# A nanobody against a Pseudomonas NIPSNAP family protein

A protein surface that mixes greasy and polar groups poses two problems at once. A binder must fit closely over the greasy parts, yet every polar group it covers loses contact with water and needs a new partner. The target here, a NIPSNAP family protein from Pseudomonas, presented such a surface, spread across a helix, several strands and the loops around them. The binder was a nanobody of 120 residues.

Target sequence: MITCHVKYVIDPYQVAAFERYSRQWIGIVTRLGGYHHGYFLPAEGANNIAYCMFSFASLADYERYRQQSAQDAECVGLVEEATELKFIVSYERSFLRPVLE

Starting nanobody: EVQLVESGGGLVQAGGSLRLSCAASGFISPDYNATWYRQAPGKEREWVAAISSNGRANYADSVKGRFTISRDNSKNTVYLQMNSLKPEDTAVYYCNVKEKRRPFSFDSYWGQGTQVTVSS

Folding the sequences together gives this model.
């Protein structure tokens, strides 16, 4: 089990665009063999920080997902839109081993 | 122990319909995602349709408008309604269920598969 944590720095004036983007990625991760734990958008405090988490059975499964998403028309279109609108300023991915007992 | 059983496969004429079922034997929480895959002889397994725990469905381009995924949580069963079937849909269909039983992780279950054959 590998769990990916993503920290996003987003444009605080484009949170609605980021929310629409995030809803699509929940479905994409699911169909490409992962399990999405959800997105977490600004509520109180910092107005430009968002998080998500999702899991794959292994890093090999995550790599297959990355390769598949790079060729997937829906994924490519979402990334192009995010690049054009610039609602994601930067992000940081961490690949973590869950400890649950 | 959770086991998945696919059913509803068979032989059908092109343009026909089938409804696949994927039933869990054993307790699973409603917090699960389900995915249908298919594999034709000599080909890699490909994604067909997925349904999330909140009921949101997604489809491969090759089946959009023809196939409908649904779920009945009271029966722990996922369905794939397959309409306007084509010979290209001939494959073994597999159900996968991913259940969130613990935070930031999942358990994964696979069925044995059900054969769908579409004749011209």
């Amino acid at each position: 089990m590998i769990t990916c944590h993503v920290k996003y720095v987003i444009d605080p004036y484009q949170v609605a665009a980021f929310e629409r983007y995030s809803r699509q990625w929940i479905g994409i991760v699911t169909r490409l063999g992962g399990y999405h734990h959800g997105y977490f958008l600004p509520a109180e405090g910092a107005n430009n920080i968002a998080y998500c988490m999702f899991s794959f059975a292994s890093l090999a499964d995550y790599e297959r997902y990355r390769q598949q998403s790079a060729q997937d028309a829906e994924c490519v279109g979402l990334v192009e839109e995010a690049t054009e609108l610039k609602f994601i300023v930067s992000y940081e991915r961490s690949f973590l081993r869950p400890v649950l007992e | 122990e959770v086991q998945l059983v696919e059913s509803g496969g068979g032989l059908v004429q092109a343009g026909g319909s089938l409804r696949l079922s994927c039933a869990a034997s054993g307790f699973i929480s409603p917090d699960y995602n389900a995915t249908w895959y298919r594999q034709a002889p000599g080909k890699e397994r490909e994604w067909v349709a997925a349904i999330s725990s909140n009921g949101r469905a997604n489809y491969a381009d090759s089946v959009k408008g023809r196939f409908t995924i649904s779920r009945d949580n009271s029966k722990n069963t996922v369905y794939l309604q397959m309409n306007s079937l084509k010979p290209e849909d001939t494959a073994v269909y597999y159900c996968n269920v991913k259940e969130k039983r613990r935070p930031f992780s999942f358990d994964s279950y696979w069925g044995q598969g059900t054969q769908v054959t579409v004749s011209s």

Residues are numbered sequentially along each chain, not by an antibody scheme. Nothing here was measured: every structure and every effect on binding is a prediction.

In the starting model, the nanobody's CDR3 loop supplied most of the contacts, reaching the target's strands and the residues near both ends of its chain. CDR1 and framework residue Trp47 lay toward the target's helix. Each round applied one or more substitutions to the working design, meaning the best design up to that point.

## CDR3 and the neighbouring loops

Round 1 tested P103R, and the variant was predicted to bind more weakly. The binder's Pro103, in CDR3, had only grazed target Leu100, and with arginine there the complex could not be modelled reliably. Proline restricts the backbone, so it may have contributed more by shaping the loop than by touching the target. The substitution was dropped.

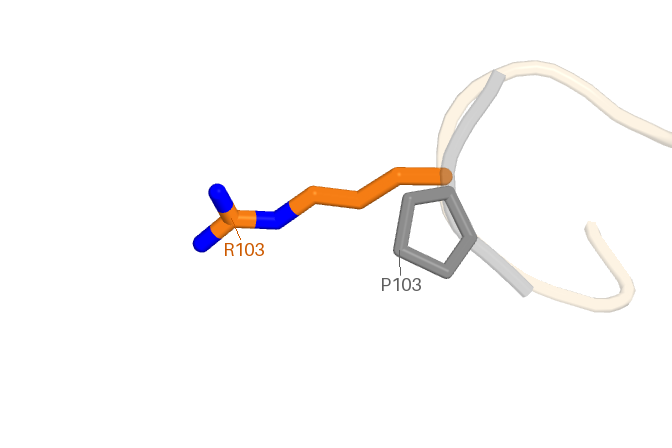
The P103R substitution, with the old side chain in gray and the new one in orange; target residues, blue in the close-ups, are too distant to be drawn here. Throughout, dashed lines are the polar contacts of just the one model drawn; the text goes by what most predictions agree on, which may be fewer bonds.

For N58W/K98Y in round 2, the predicted effect was negative. The binder's Asn58, in CDR2, had brushed target Gly27, while its Lys98, at the base of CDR3, had rested against target Gly34 and Tyr35. Both substitutions brought in rigid aromatic rings, and the variant had no dependable placement on the target. The loss could not be assigned to either, and neither was kept.

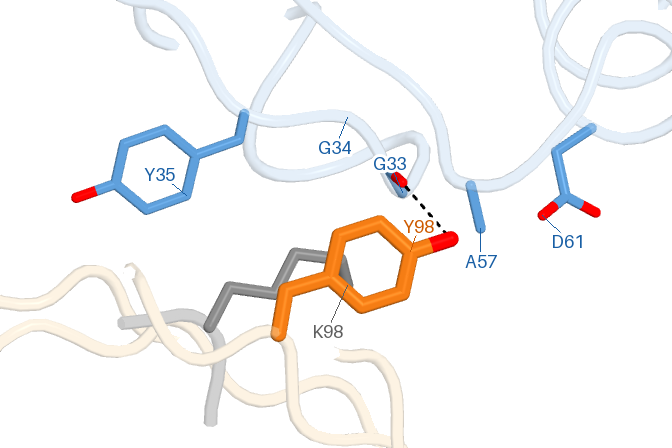
The K98Y substitution, with target Gly33, Gly34, Tyr35, Ala57 and Asp61.

Round 3 combined D31E/F106L and also gave weaker predicted binding. Asp31 in CDR1 had formed a hydrogen bond with target Tyr35, and Phe106 in CDR3 had nestled among target Met1, Tyr35, Ser55, Phe56 and Ala57. Glutamate moved the acid group farther out, while leucine replaced a flat ring with a smaller, branched group. Either might have disturbed the fit, but the model was too uncertain to say. The starting sequence remained the working design.

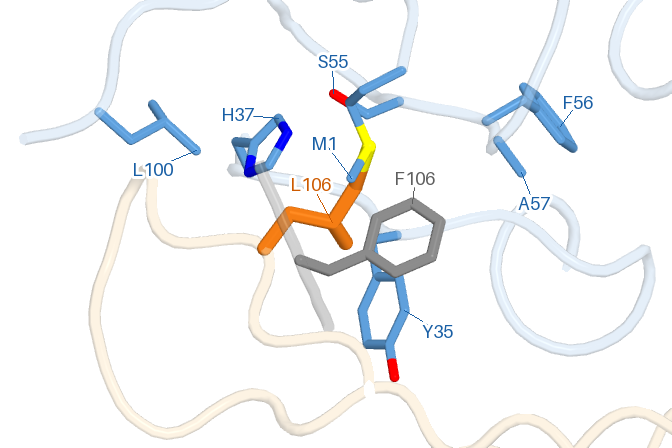
The F106L substitution, with target residues including Met1, Tyr35, Ser55, Phe56 and Ala57.

## The target's helix and strands

With N58Y alone, in round 4, the nanobody was predicted to bind more tightly. Where asparagine had hardly reached the helix, tyrosine lay against target Gly27 and Arg31. Glycine leaves an open patch on a helix that a flat ring can cover, and the long side chain of arginine offers further surface. That added contact plausibly explained the gain. The tryptophan of round 2 had come with a second substitution, so it was no fair comparison. Tyr58 entered the working design.

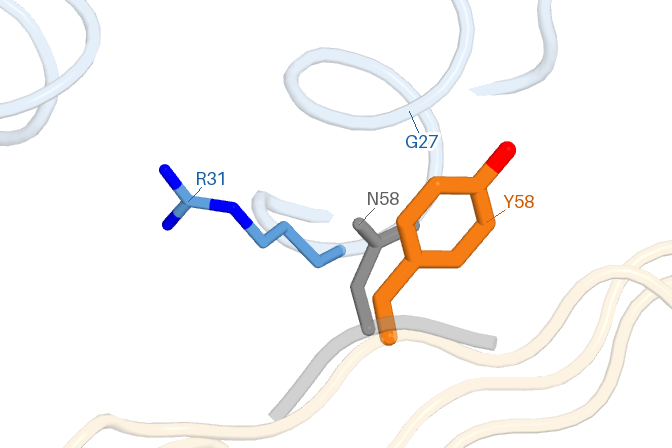
The N58Y substitution, with target Gly27 and Arg31.

Round 5 made the conservative substitution F104Y, whose predicted effect was negative. Like phenylalanine, the binder's tyrosine sat against target His37 and Met53 and made hydrogen bonds from its backbone to target Thr3 and Ser55. The contacts therefore did not explain the result. Possibly the added hydroxyl was shielded from water without finding a partner. Phe104 stayed.

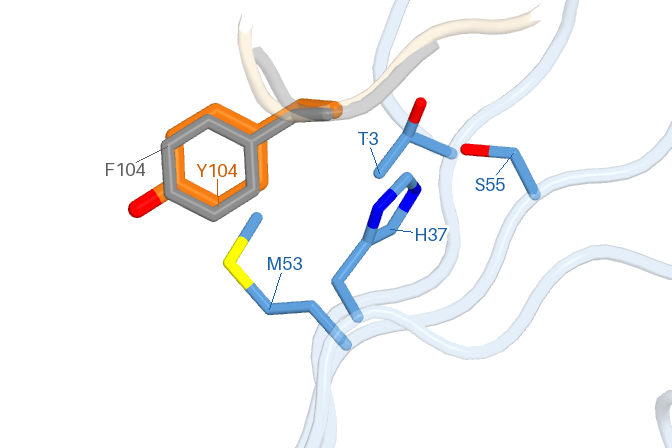
The F104Y substitution, with target Thr3, His37, Met53 and Ser55.

The N33D variant of round 6 was predicted to bind much more weakly. Asn33 in CDR1 had lain against target Thr30 and Tyr35, and with aspartate no credible complex emerged. The two side chains have nearly the same shape, which pointed to chemistry as the cause. Aspartate carries a negative charge that is costly to bury, and it lacks the amide's ability to donate hydrogen bonds. Asn33 was retained.

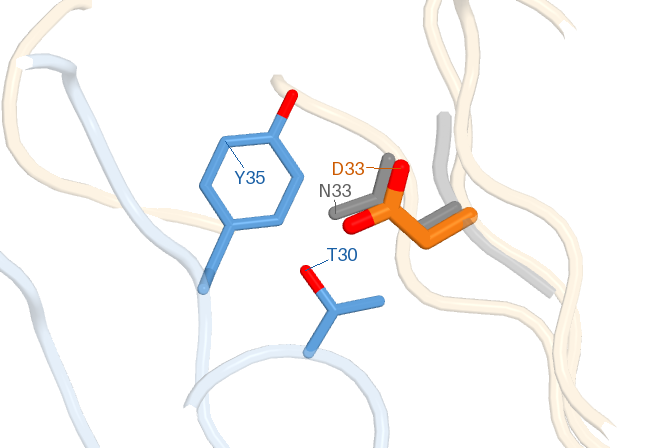
The N33D substitution, with target Thr30 and Tyr35.

## Along the CDR3 loop

Round 7 introduced F104V/S105A, with a strongly negative predicted effect. Valine removed the ring that had covered target His37 and Met53. Alanine removed the hydroxyl of the binder's Ser105, which had only skimmed target Met1, His37, Ser55 and Leu100. The variant could not be positioned with confidence and was discarded. Losing the ring seemed the likelier cause, although the pair did not isolate it.

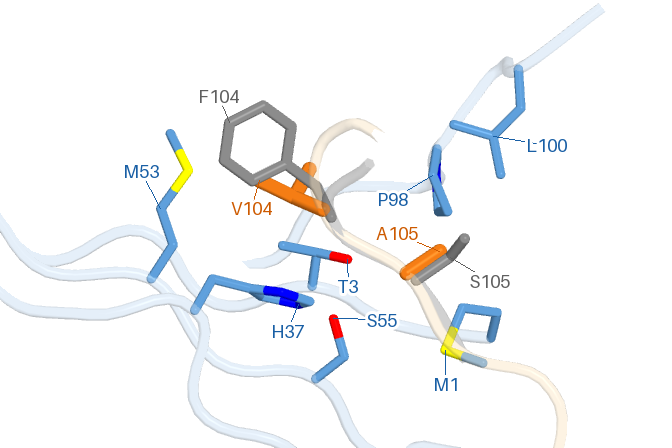
The F104V/S105A substitutions, with target residues including Thr3, His37, Met53 and Ser55.

In round 8, R102K/S105M/F106V was likewise predicted to bind far more weakly. The binder's Arg102 had leaned on target Leu100, Ser105 had made only glancing contacts, and Phe106 had occupied its site beside target Tyr35 and Phe56. Lysine kept the charge and methionine added greasy bulk, but valine was probably too short to replace the ring. With an unreliable model and three simultaneous substitutions, the cause stayed open, and none was kept.

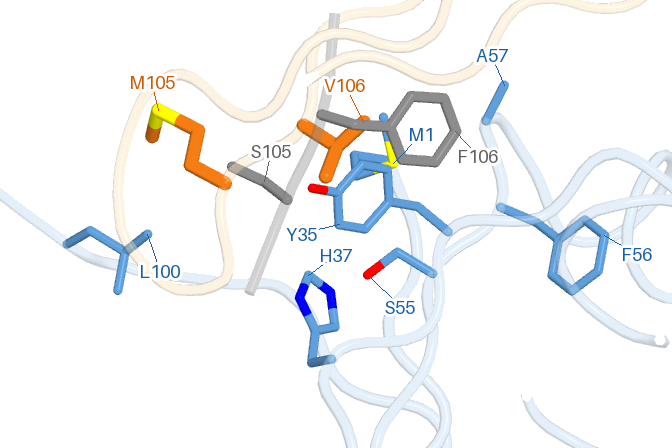
The F106V and S105M substitutions, with target residues including Met1, Tyr35, Phe56 and Leu100.

Round 9 tried K98P, and the predicted effect was sharply negative. In the working design, the binder's Lys98 lay along target Gly33 and Tyr35. Proline could offer neither its reach nor its charge, and may also have distorted the strand leading into CDR3. No trustworthy binding geometry was found, so lysine remained.

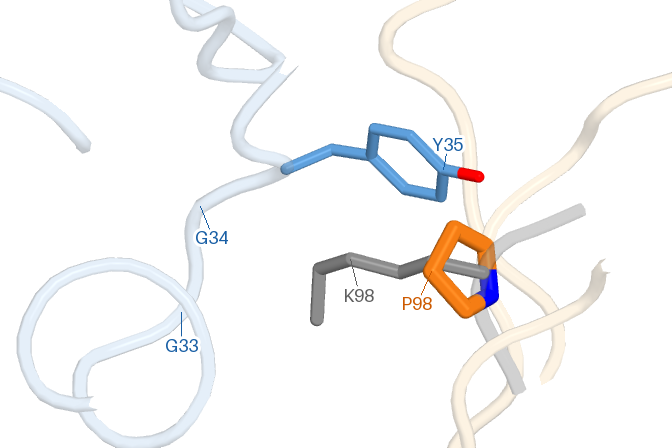
The K98P variant laid onto the earlier design's pose, with target Gly33, Gly34 and Tyr35.

For S105F in round 10, predicted binding was essentially unchanged. The new ring made firm contact with target Met1, Pro98 and Leu100, a greasy patch that serine had at most grazed. The binder's Pro103 also settled against target Leu100, and its Phe104 against target Pro98, but the hydrogen bond from the Phe104 backbone to target Thr3 disappeared. Gains and losses may have cancelled. The position evidently had room for a ring, though the working design kept Ser105.

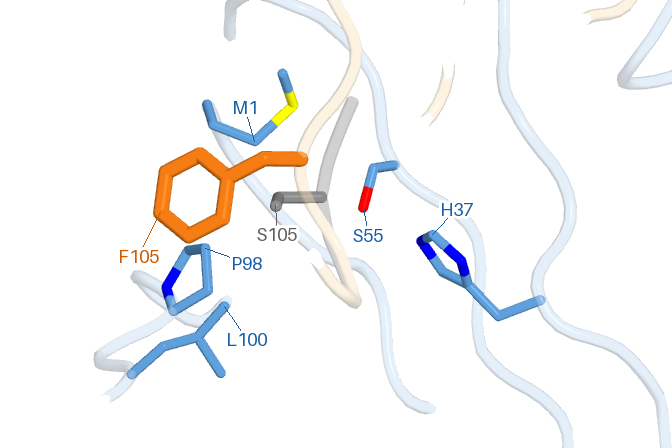
The S105F substitution, with target Met1, His37, Ser55, Pro98 and Leu100.

Round 11 examined F106N, which was predicted to bind much more weakly and was not carried forward. A small polar amide replaced the ring that had fitted among target Met1, Tyr35, Ser55, Phe56 and Ala57, and the modelled complex became uncertain. This substitution isolated the position. Together with the leucine and valine variants, it suggested that the site needed a broad hydrophobic side chain.

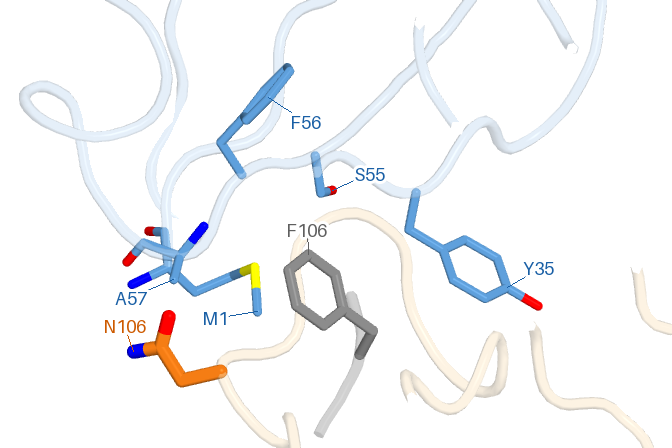
The F106N variant laid onto the earlier design's pose, with target Met1, Tyr35, Ser55, Phe56 and Ala57.

## The target's glycine loop

In round 12, the predicted effect of D31A/K98R was positive. The binder's Ala31 gave up the hydrogen bond to target Tyr35 and kept only a faint contact there. Its Arg98 lay against target Gly33 and formed hydrogen bonds to the backbone of target Thr30, Gly33 and Gly34, while framework Trp47 gained contact with target Leu32. Backbone carbonyls are often exposed where a helix ends, and arginine's guanidinium group can reach several at once. This made Arg98 the likelier source of the gain, although it was not tested separately. Both substitutions joined the working design.

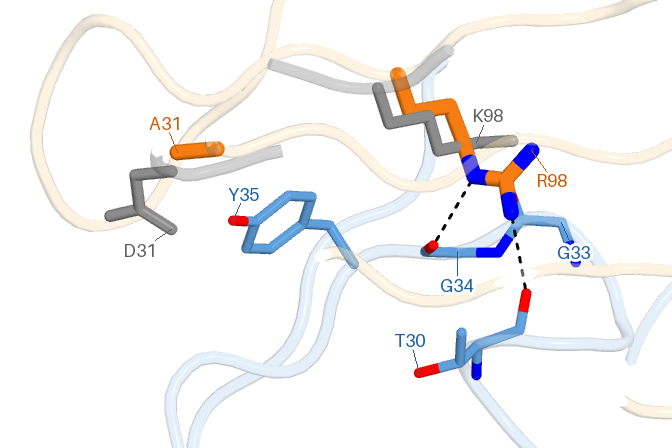
The D31A/K98R substitutions, with target Thr30, Gly33, Gly34 and Tyr35.

Round 13 followed with R98W, and the variant was predicted to bind far more weakly. Tryptophan was large, but its rigid ring and single donor group could hardly reproduce arginine's hydrogen bonds to the target backbone. The complex lost its well-defined arrangement, and Arg98 stayed.

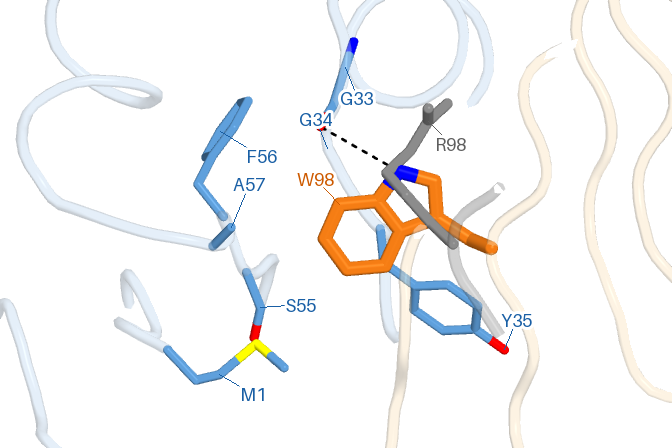
The R98W substitution, with target residues including Gly33, Gly34, Tyr35 and Phe56.

R98T, in round 14, also had a strongly negative predicted effect and was set aside. Threonine was polar but probably too short to reach the backbone around target Gly33, and the model gave no dependable placement. The variants at this position were all consistent with a preference for a long, flexible, positively charged donor.

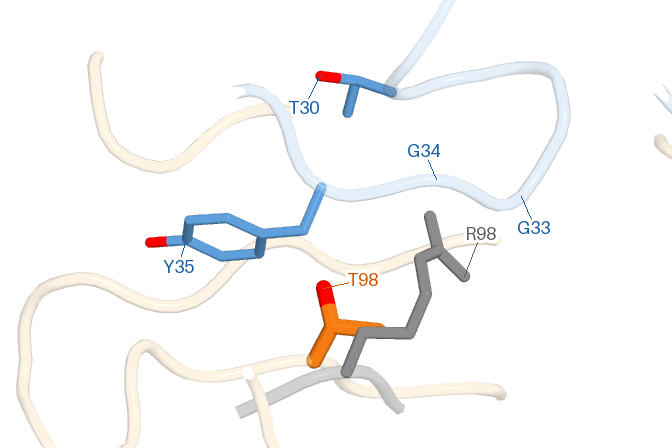
The R98T substitution, with target Thr30, Gly33, Gly34 and Tyr35.

## CDR2 and the far end of CDR3

Round 15 brought together A50P/R102D/F104Y, and predicted binding was much weaker. The binder's Ala50 had touched target Arg31, and proline risked distorting its strand. Aspartate reversed the charge at binder position 102, which had contacted target Leu100, next to the acidic target Glu101. Tyr104 had already been unfavorable alone. The uncertain model could not apportion the loss, and all three were dropped.

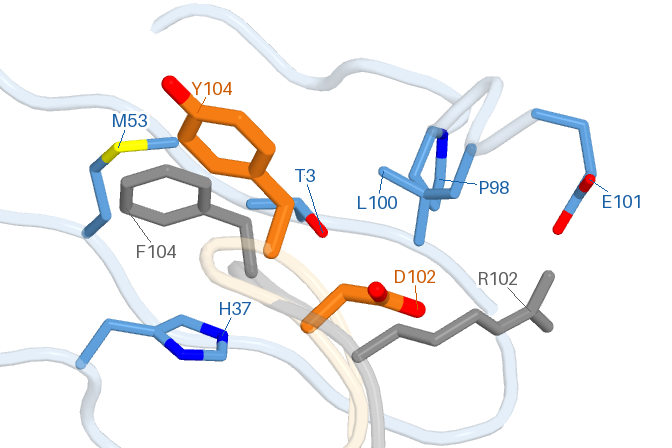
The F104Y and R102D substitutions, with target residues including His37, Met53, Leu100 and Glu101.

D107E, in round 16, made no appreciable difference to predicted binding. Neither acid held a lasting contact with the target from this CDR3 position, which probably explained the tolerance. The binder's Arg102 gained contact with target Glu101, without evident benefit. Asp107 was kept.

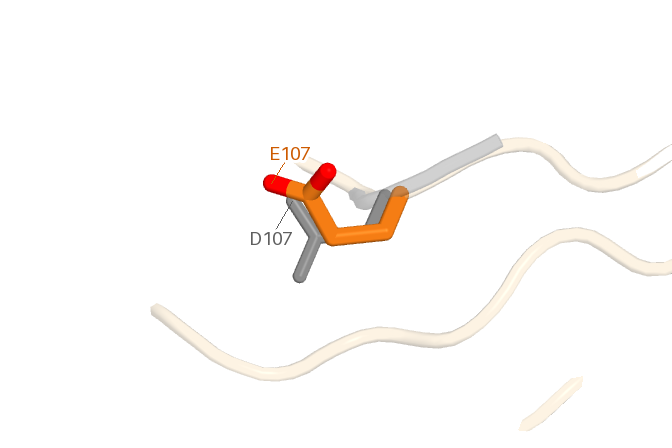
The D107E substitution, with no target residue near enough to be drawn.

The S52P/R56S/S105Y variant of round 17 was predicted to bind more tightly, and it became the working design. In CDR2, Ser52 had just brushed target Thr30, whereas Pro52 fitted against both Ile26 and Thr30 of the helix. Binder position 56 stayed clear of the target before and after. Ser105 had by then touched target Met1 and made a hydrogen bond from its backbone to target His37. Tyr105 instead covered target Met1, Pro98 and Leu100 and formed a hydrogen bond to the backbone of that proline.

The interface also shifted elsewhere. The binder's Asn33 and Tyr37 gained hydrogen bonds to the backbone of target Gly34 and Arg31, respectively, and its Thr35 met target Arg31. Lost were the contacts of binder Trp47 with target Leu32 and binder Tyr58 with target Arg31, along with the bond from Phe104 to target Thr3. Since phenylalanine at position 105 had been neutral, the tyrosine hydroxyl or the new proline may have mattered, but no single substitution could be credited.

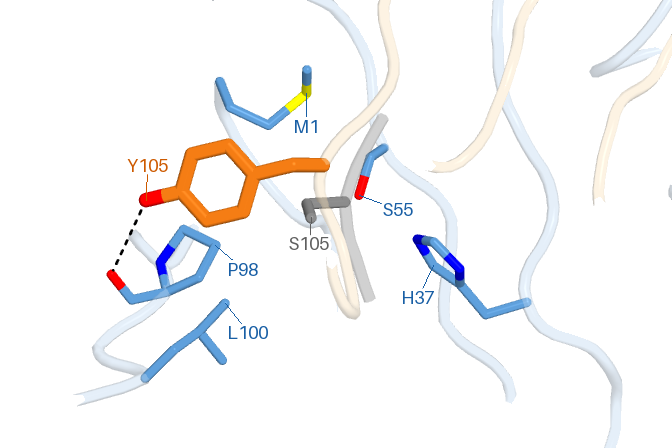
The S105Y substitution, with target Met1, His37, Ser55, Pro98 and Leu100.

Round 18 tested P52Y/F104H, with a strongly negative predicted effect. Tyrosine may have been too bulky where the binder's Pro52 met target Ile26 and Thr30. Histidine put a smaller, more polar ring where Phe104 had contacted target His37, Met53 and Pro98. No reliable complex was obtained to distinguish these explanations, and neither substitution was kept.

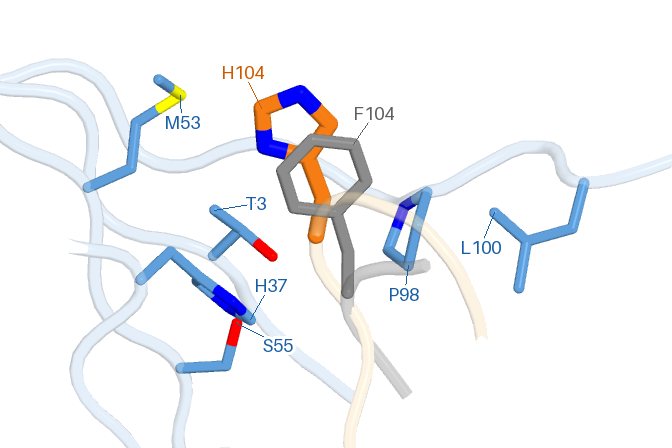
The F104H substitution, with target residues including His37, Met53, Ser55 and Pro98.

## What this target wants from a binder

The best design was that of round 17, carrying D31A/S52P/R56S/N58Y/K98R/S105Y. It was predicted to bind much more tightly than the starting nanobody, although its interface was modelled with only moderate confidence.

Final nanobody: EVQLVESGGGLVQAGGSLRLSCAASGFISPAYNATWYRQAPGKEREWVAAIPSNGSAYYADSVKGRFTISRDNSKNTVYLQMNSLKPEDTAVYYCNVREKRRPFYFDSYWGQGTQVTVSS

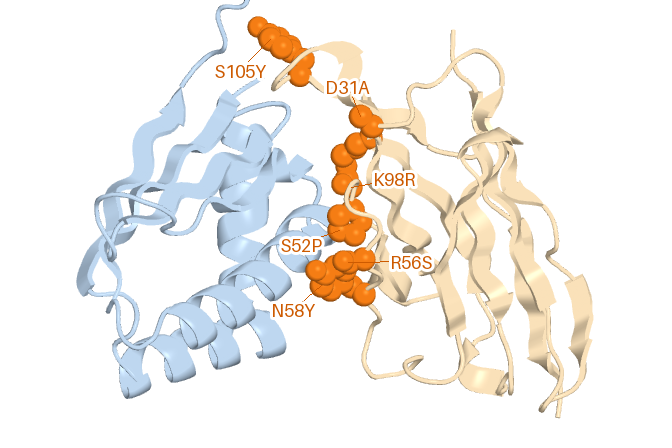
The final complex, with the target in pale blue, the binder in pale orange and the side chains that differ from the start as orange spheres.

The predictions favored a run of aromatic side chains in CDR3. Phenylalanine suited binder position 104, over target His37 and Met53, and position 106, beside target Tyr35 and Phe56. Between them, tyrosine covered the target's greasy Met1, Pro98 and Leu100 patch and bonded to its backbone, though a ring alone brought no predicted gain.

Along the helix, the models favored tyrosine at binder position 58, which finally lay over target Arg23 and Gly27, and accommodated a compact proline at 52. Where the helix ran into the glycine loop, they favored hydrogen bond donors facing the target backbone: arginine at binder position 98 and neutral asparagine at 33.

The predictions argued against smaller or more polar replacements for Phe104 and Phe106, including even an added hydroxyl at 104. They also disfavored an acid at binder position 33, short or ring-shaped side chains at 98, and arginine in place of Pro103.